Interviewer: How does a small helical binder grip a surface where greasy side chains lie among charged ones, covering the first kind without stranding the second? That is the problem posed by this stress-response A/B barrel domain-containing protein from Mycobacteriales.

The target is: MPVIHVVTFTFAPDVADEVMADLGAALDDFAPRTGAIRYYHGPDIGVRDGNAHYAVTAVFEGRNAFLDYISDPEHLRLIRDKVAPHLQSRSAVQFDVAPDGFNSPRDAAVFGSAR

The starting binder, 85 residues long, is: SERERRLMRLLHRFKNEPIEKFERIFARRRRAIARGEGGEAEEERFRQQQQAVRQEQREVAEAIRREAGLSPRELADLLEAFLGF

Predicted complex (target, then binder):
Amino acid sequence: MPVIHVVTFTFAPDVADEVMADLGAALDDFAPRTGAIRYYHGPDIGVRDGNAHYAVTAVFEGRNAFLDYISDPEHLRLIRDKVAPHLQSRSAVQFDVAPDGFNSPRDAAVFGSAR
Amino acid sequence: SERERRLMRLLHRFKNEPIEKFERIFARRRRAIARGEGGEAEEERFRQQQQAVRQEQREVAEAIRREAGLSPRELADLLEAFLGF
């Protein structure tokens, strides 16, 4: 059963723009090795005050793929070196999605054919 | 102070030891798969090794809590900052 992972980061108020750009470049480089079917990340687009600063959202084929991702030493180094020094708060959730629970015909076709 | 030095050593362990241990566990799994020795038993061993490392890190975090006098909230924040929860 596919698992959707959602995480948001709020950084210290004085965080430099180059910190988020550096994080984004590192996540772009890491994305093909995450084991995720879909891996999206980026800064908040700034249309509302009080939002978190950065998010990752990903789809894994199952819980074991997600557990491998959170234990992956490449991922943990990225968090230690590029996220943790600037982090004020973090919020995350993972939930199961049945293949027929997707709202997009494209995603339903992709995940409906996955195991 | 001596207390501050102990805390800094614990924080260093908390940040670095799990990564080093996960590196060995992931490398071992890759070698087993490369030799055609992957399978259900190897995956179960891999999951058990991951769980053991996470338990060890919880123990280090609890030592940090005791040494620094952290609240439950502050301990949770420490764990979240470094484990990608």
């Amino acid at each position: 059963m596919p698992v959707i992972h959602v995480v948001t980061f709020t950084f210290a108020p004085d965080v430099a723009d180059e910190v988020m750009a550096d994080l984004g470049a590192a996540l772009d480089d890491f994305a093909p090795r995450t084991g995720a079917i879909r891996y999206y990340h980026g800064p908040d687009i700034g249309v509302r005050d009080g939002n978190a600063h950065y998010a990752v959202t990903a789809v894994f084929e199952g819980r074991n793929a997600f557990l491998d991702y959170i234990s992956d030493p490449e991922h943990l180094r990225l968090i230690r070196d590029k996220v943790a020094p600037h982090l004020q708060s973090r919020s995350a959730v993972q939930f199961d999605v049945a293949p027929d629970g997707f709202n997009s015909p494209r995603d339903a076709a992709v995940f409906g054919s996955a195991r | 102070s001596e207390r501050e030095r102990r805390l800094m050593r614990l924080l260093h362990r908390f940040k670095n030891e799990p990564i080093e241990k996960f590196e060995r566990i992931f490398a071992r799994r890759r070698r087993a798969i490369a030799r055609g020795e992957g399978g259900e038993a190897e995956e179960e061993r891999f999951r058990q090794q991951q769980q053991a490392v996470r338990q060890e890190q919880r123990e280090v975090a609890e030592a940090i809590r005791r040494e620094a006098g952290l609240s439950p909230r502050e301990l949770a924040d420490l764990l979240e900052a470094f484990l990608g929860f």

Designer: Every structure and binding effect here comes from computation, with nothing measured. The binder's first helix lies along the target's helical stretch from Asp68 to Arg80. Its second helix meets target Asn64, Asp68, Ile70 and Ser71, while its third helix and tail reach target Ala84 and Arg90. Each mutant is built on and compared with the best design so far, called the reference.

Interviewer: Were the binder to carry Ile19 to Trp and Phe82 to His, how would it fare?

Designer: Likely far worse than the reference. Ile19, in the first helix, nestles against target Leu76, Arg77 and Arg80, and Phe82, in the third, rests on target Ala84. The mutant cannot be placed reliably. Tryptophan may be too bulky, or histidine too polar, but their effects can't be separated.

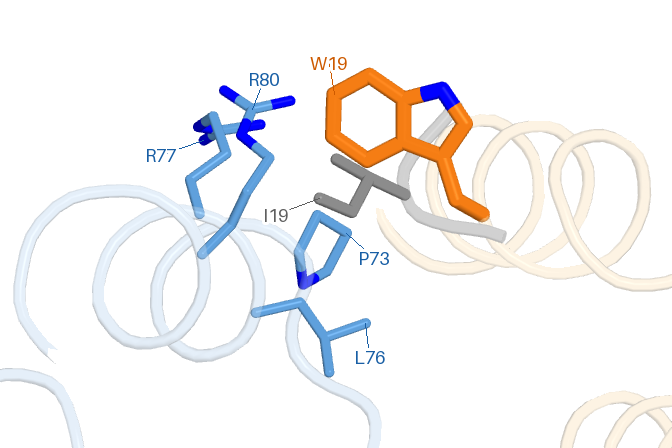
Ile19 to Trp near target Pro73, Leu76, Arg77 and Arg80, with the old side chain gray, the new one orange and target residues blue. Each close-up shows one of several predicted models, with close polar atoms joined by dashes; the discussion ignores those that don't recur across predictions.

Interviewer: Suppose someone swaps in Ala81 to Leu and Phe85 to Asn. Is that an upgrade?

Designer: No, the prediction is more of a wash, so the reference stays. On the third helix, leucine leans on target Ile79 and Leu87, which alanine only grazes, while the tail gives up its faint touch on target Arg90. Binder Glu80 gains a salt bridge to that arginine, but binder Glu23 and Arg54 lose contacts, so gains and losses may cancel.

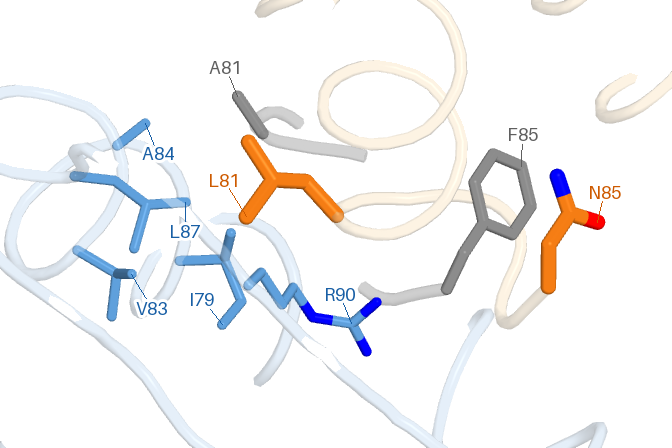
Ala81 to Leu and Phe85 to Asn, with target Ile79, Ala84, Leu87 and Arg90.

Interviewer: Frankly, is Ile19 to Asp with Gly84 to Trp bad news?

Designer: Yes, predicted binding suffers badly, and no dependable arrangement emerges. Aspartate puts a charge where isoleucine covers target Leu76. Tryptophan replaces a flexible tail glycine whose backbone hydrogen-bonds to target Arg90. Either could be responsible.

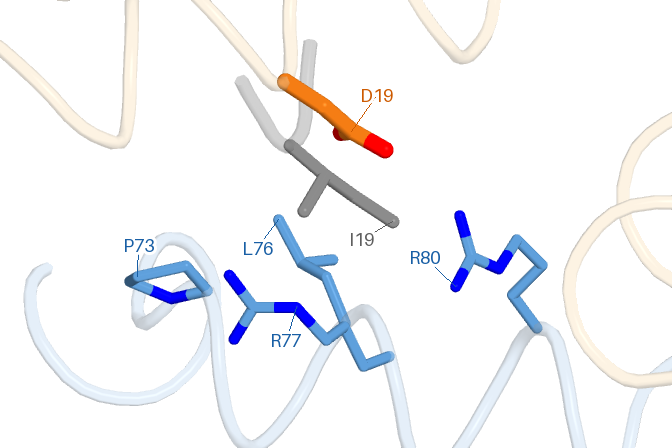
Ile19 to Asp, laid onto the reference's pose beside target Leu76, Arg77 and Arg80.

Interviewer: Should Asn16 to Ser with Leu83 to Ile be considered a downgrade?

Designer: Yes, a large predicted downgrade. Asn16, in the first helix, hydrogen-bonds to target Arg80, whereas the shorter serine finds no lasting partner. In the third helix, Ile83 sits more firmly on target Leu76 than leucine does, but the whole binder is positioned differently, so that need not be a local gain.

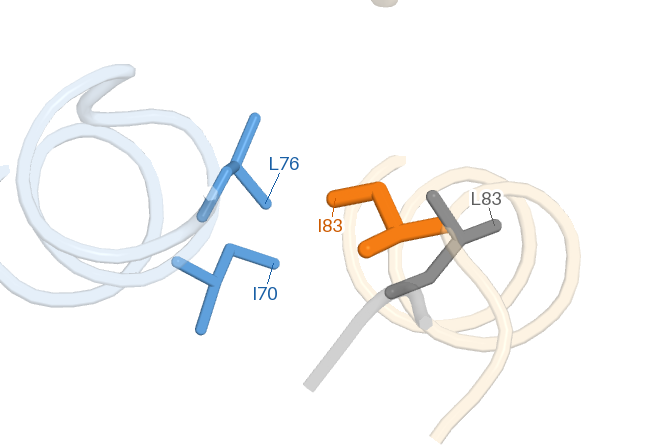
Leu83 to Ile, with target Ile70 and Leu76.

Interviewer: Would a mutant with Glu23 to Pro and Glu80 to Ile outcompete the reference?

Designer: No, it is expected to lose heavily, with no trustworthy placement. Glu23 lies against target Pro73 and forms a salt bridge with target Arg77. Proline removes the charge and, lacking a backbone amide hydrogen, may distort the first helix. Glu80, in the third helix, only brushes target Arg90, though its replacement could contribute too.

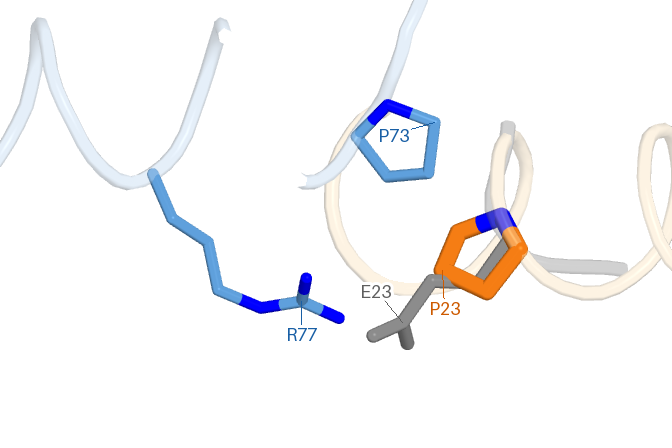
Glu23 to Pro, laid onto the reference's pose beside target Pro73 and Arg77.

Interviewer: How would the binder fare with just Ile19 to Leu?

Designer: Likely worse than the reference. Leucine keeps target Leu76 and Arg77 but trades target Arg80 for Pro73. Nearby, binder Asn16 loses its hydrogen bond, and binder Phe22 and Glu23 lose some packing. Leucine and isoleucine are equal in size, so I infer that where the side chain branches matters here.

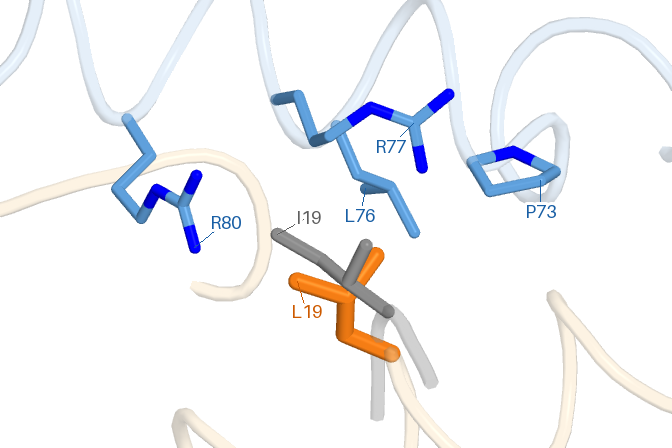
Ile19 to Leu among target Pro73, Leu76, Arg77 and Arg80.

Interviewer: Suppose the change is Arg54 to Gln. Is that an upgrade?

Designer: Yes, a predicted upgrade, and it becomes the reference. On the second helix, arginine's hydrogen bond to the backbone of target Ile70 gives way to glancing contact. However, binder Arg47 now bonds to the backbone of target Asn64 and lies against target Leu67, while binder Gln50 switches a hydrogen bond from target Asp68 to the Leu67 backbone. The smaller, neutral residue may let this helix settle better.

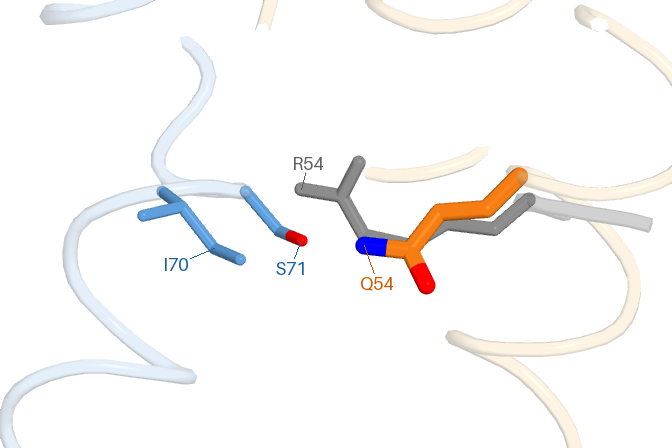
Arg54 to Gln, with target Ile70 and Ser71.

Interviewer: Is Arg58 to Leu with Leu83 to Met bad news for binding?

Designer: No, good news: computed binding rises, and both changes carry forward. Position 58, in the second helix, has no lasting target contact either way. Flexible Met83 skims target Ile79 and Arg90, where leucine skims Ile70 and Arg90, and binder Phe85 gains packing against target Val7. These small shifts don't clearly explain the gain.

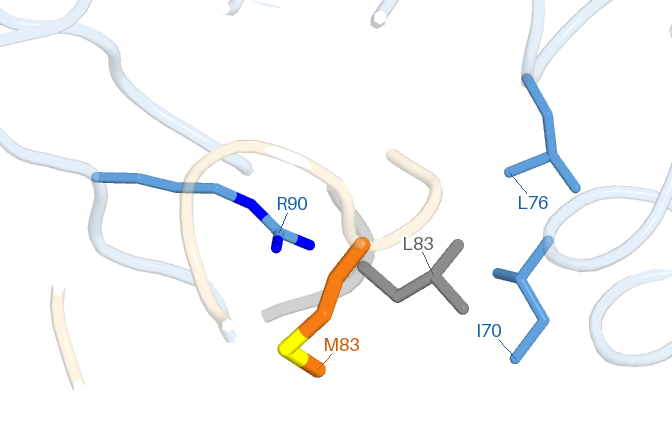
Leu83 to Met near target Ile70, Leu76 and Arg90.

Interviewer: Should we count Glu23 to Asp with Phe82 to Tyr as a downgrade?

Designer: No, it is modelled as an upgrade and becomes the reference. Asp23 keeps the contact with target Pro73 and the bridge to Arg77, and Tyr82 covers target Arg80 and Ala84 as phenylalanine does. Elsewhere, binder Glu80 now fits against target Ser89 and Arg90 and bonds to the latter's backbone, while binder Phe85 leaves target Val7, Phe9 and Tyr69. The third helix may sit better, but neither change can take sole credit.

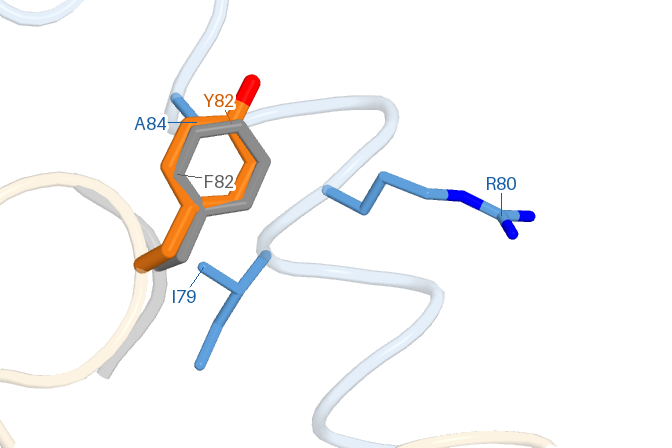
Phe82 to Tyr, with target Ile79, Arg80 and Ala84.

Interviewer: Would Phe26 to Ala outcompete that reference?

Designer: No, it is predicted to lose by a wide margin. This first-helix ring spans target Asp68, Ser71, Asp72 and Pro73, and alanine holds none of them. Binder Gln50 also loses its hydrogen bonds, suggesting that the ring both covers the surface and steadies neighbouring polar contacts.

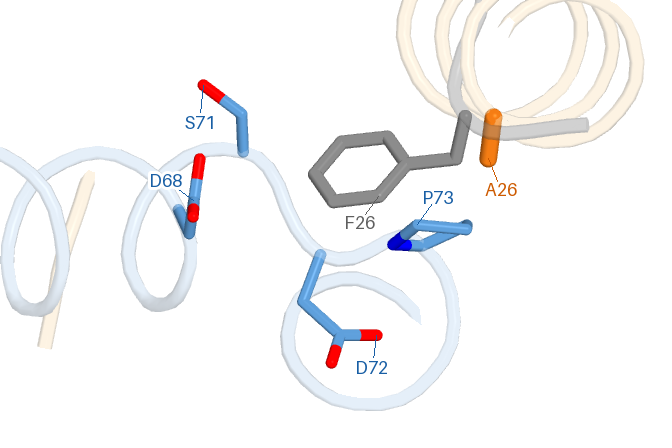
Phe26 to Ala, facing target Asp68, Ser71, Asp72 and Pro73.

Interviewer: Were the binder to carry Asp23 to Glu and Arg47 to Leu, how would it do?

Designer: Likely far worse. Glutamate keeps aspartate's partners. On the second helix, Arg47 bonds to the backbone of target Asn64, lies along Leu67 and pairs with Asp68, whereas leucine merely grazes target Leu67. Losing those polar links is the likelier cause, although that change isn't seen alone.

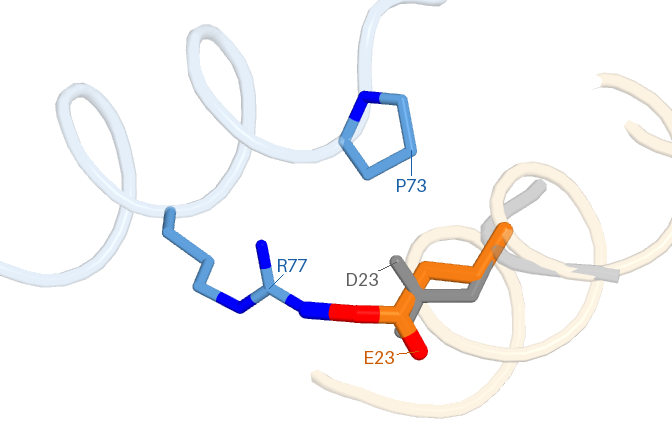
Asp23 to Glu beside target Pro73 and Arg77.

Interviewer: Suppose someone swaps in Phe26 to Leu and Gln50 to Asn. An upgrade?

Designer: No, a steep predicted downgrade. Of the ring's target partners, leucine retains only Pro73. In the second helix, Asn50 still touches target Ser71 but lacks glutamine's hydrogen bonds to it and to the Leu67 backbone. Both replacements keep the general chemistry but seem to lack the reach.

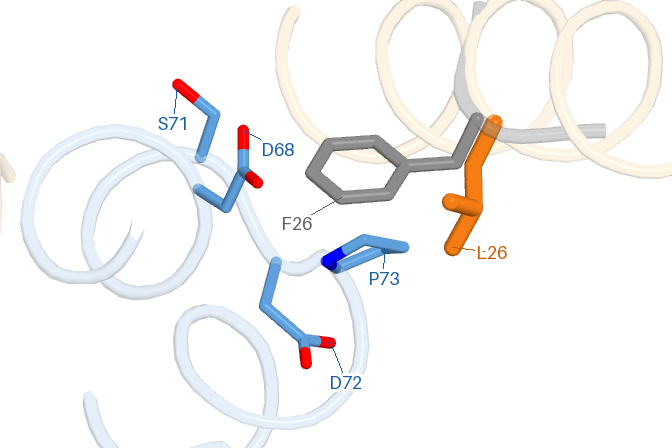
Phe26 to Leu, with target Asp68, Ser71, Asp72 and Pro73.

Interviewer: Plainly, is Gln50 to Met with Phe85 to Glu bad news?

Designer: Yes, modelled binding drops sharply. Methionine reaches target Ser71 but has no amide to make glutamine's hydrogen bonds. In the tail, Glu85 exchanges packing on target Ile70 for a backbone hydrogen bond to target Arg90. Binder Phe26 and Arg47 lose some packing too. I suspect the missing amide, though the new charge may share the blame.

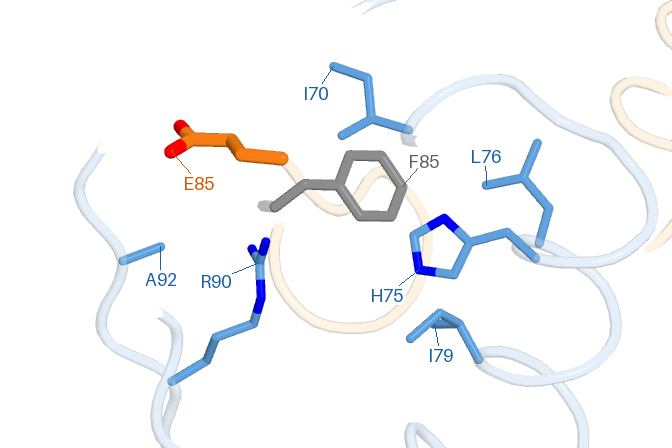
Phe85 to Glu near target Ile70, Leu76, Ile79 and Arg90.

Interviewer: Should Ile19 to Leu with Phe85 to Asp be considered a downgrade?

Designer: Yes, a large one in the prediction. Leu19 keeps isoleucine's partners this time. Asp85 leaves target Ile70, meets His5, bonds through its backbone to Tyr69 and forms a salt bridge with Arg90. Meanwhile binder Glu80 loses its packing on target Ser89 and its bond to the Arg90 backbone. The two acids may compete for that region, but Leu19 is already unfavorable alone.

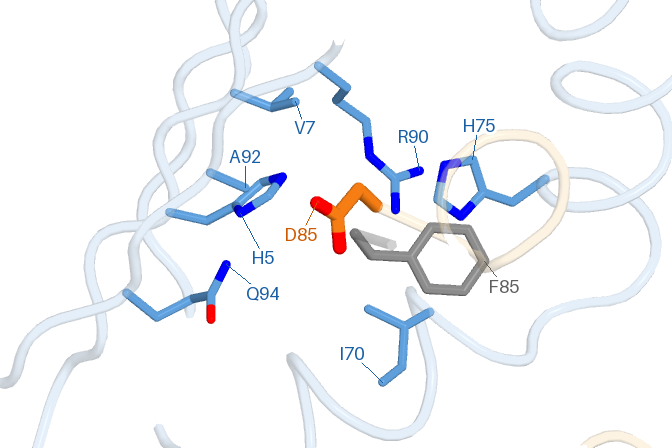
Phe85 to Asp among target His5, Val7, Ile70 and Arg90.

Interviewer: Would Phe85 to Leu outcompete the reference?

Designer: Plausibly not; they look evenly matched in the prediction, and phenylalanine stays. Contact with target Ile70 gives way to a backbone hydrogen bond with target Arg90, and binder Glu80 slips off target Ser89. The tail apparently doesn't need an aromatic ring.

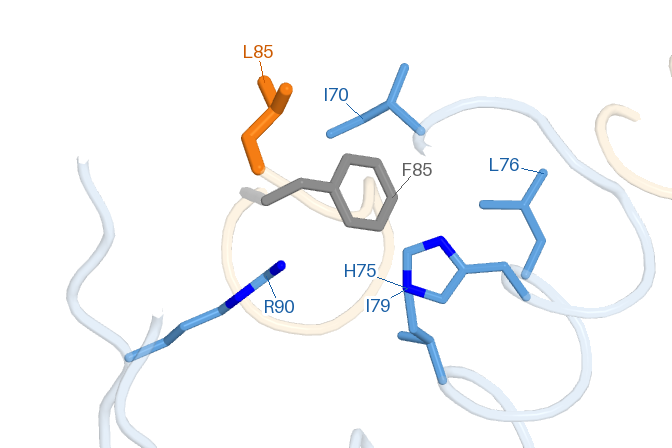
Phe85 to Leu, with target Ile70, Leu76, Ile79 and Arg90.

Interviewer: How would the binder fare with Phe26 to Leu and Glu80 to Asp?

Designer: Likely far worse than the reference. Leu26 again reaches only target Pro73. Asp80 makes a salt bridge and a backbone hydrogen bond with target Arg90, but lacks glutamate's packing there and on Ser89. Binder Gln50 and Gly84 also lose hydrogen bonding. A new charge pair seems not to repay the lost fit.

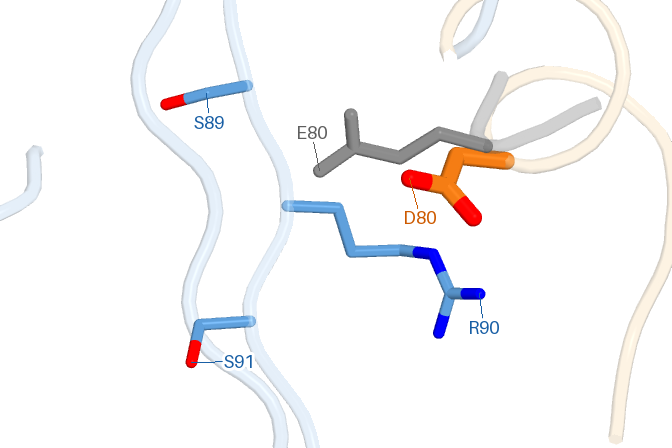
Glu80 to Asp beside target Ser89, Arg90 and Ser91.

Interviewer: Which design comes out best overall?

Designer: The one carrying Glu23 to Asp, Arg54 to Gln, Arg58 to Leu, Phe82 to Tyr and Leu83 to Met. It is predicted to bind far better than the start, with a confidently modelled interface.

Its sequence is: SERERRLMRLLHRFKNEPIEKFDRIFARRRRAIARGEGGEAEEERFRQQQQAVQQEQLEVAEAIRREAGLSPRELADLLEAYMGF

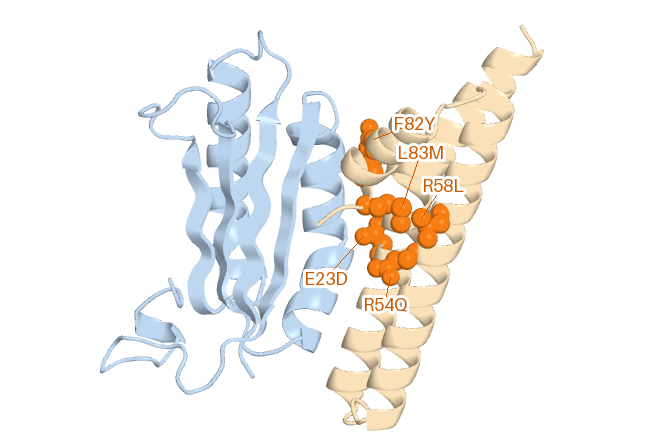
The final complex, with the target pale blue, the binder pale orange and side chains that differ from the start as orange spheres.

Interviewer: So what does this target want from a binder?

Designer: The predictions favor a broad aromatic ring at binder position 26, across target Asp68 to Pro73, and isoleucine at 19, against target Leu76 and the neighbouring arginines. Single changes support both. Paired changes suggest an acid at 23 for target Arg77, asparagine at 16 for target Arg80, arginine at 47 for target Asn64 and Asp68, and glutamine at 50 for target Leu67 and Ser71.

Glutamine is favored over arginine at binder position 54. Farther along, binder Glu80 lies against the target's strand at Ser89 and Arg90, Tyr82 covers target Arg80 and Ala84, and position 85 accepts phenylalanine or leucine. The predictions argue against shrinking the ring at 26, reshaping 19, putting proline in the first helix or stripping polar groups from 47 and 50. They also caution against accepting a new salt bridge to target Arg90 when established packing disappears with it.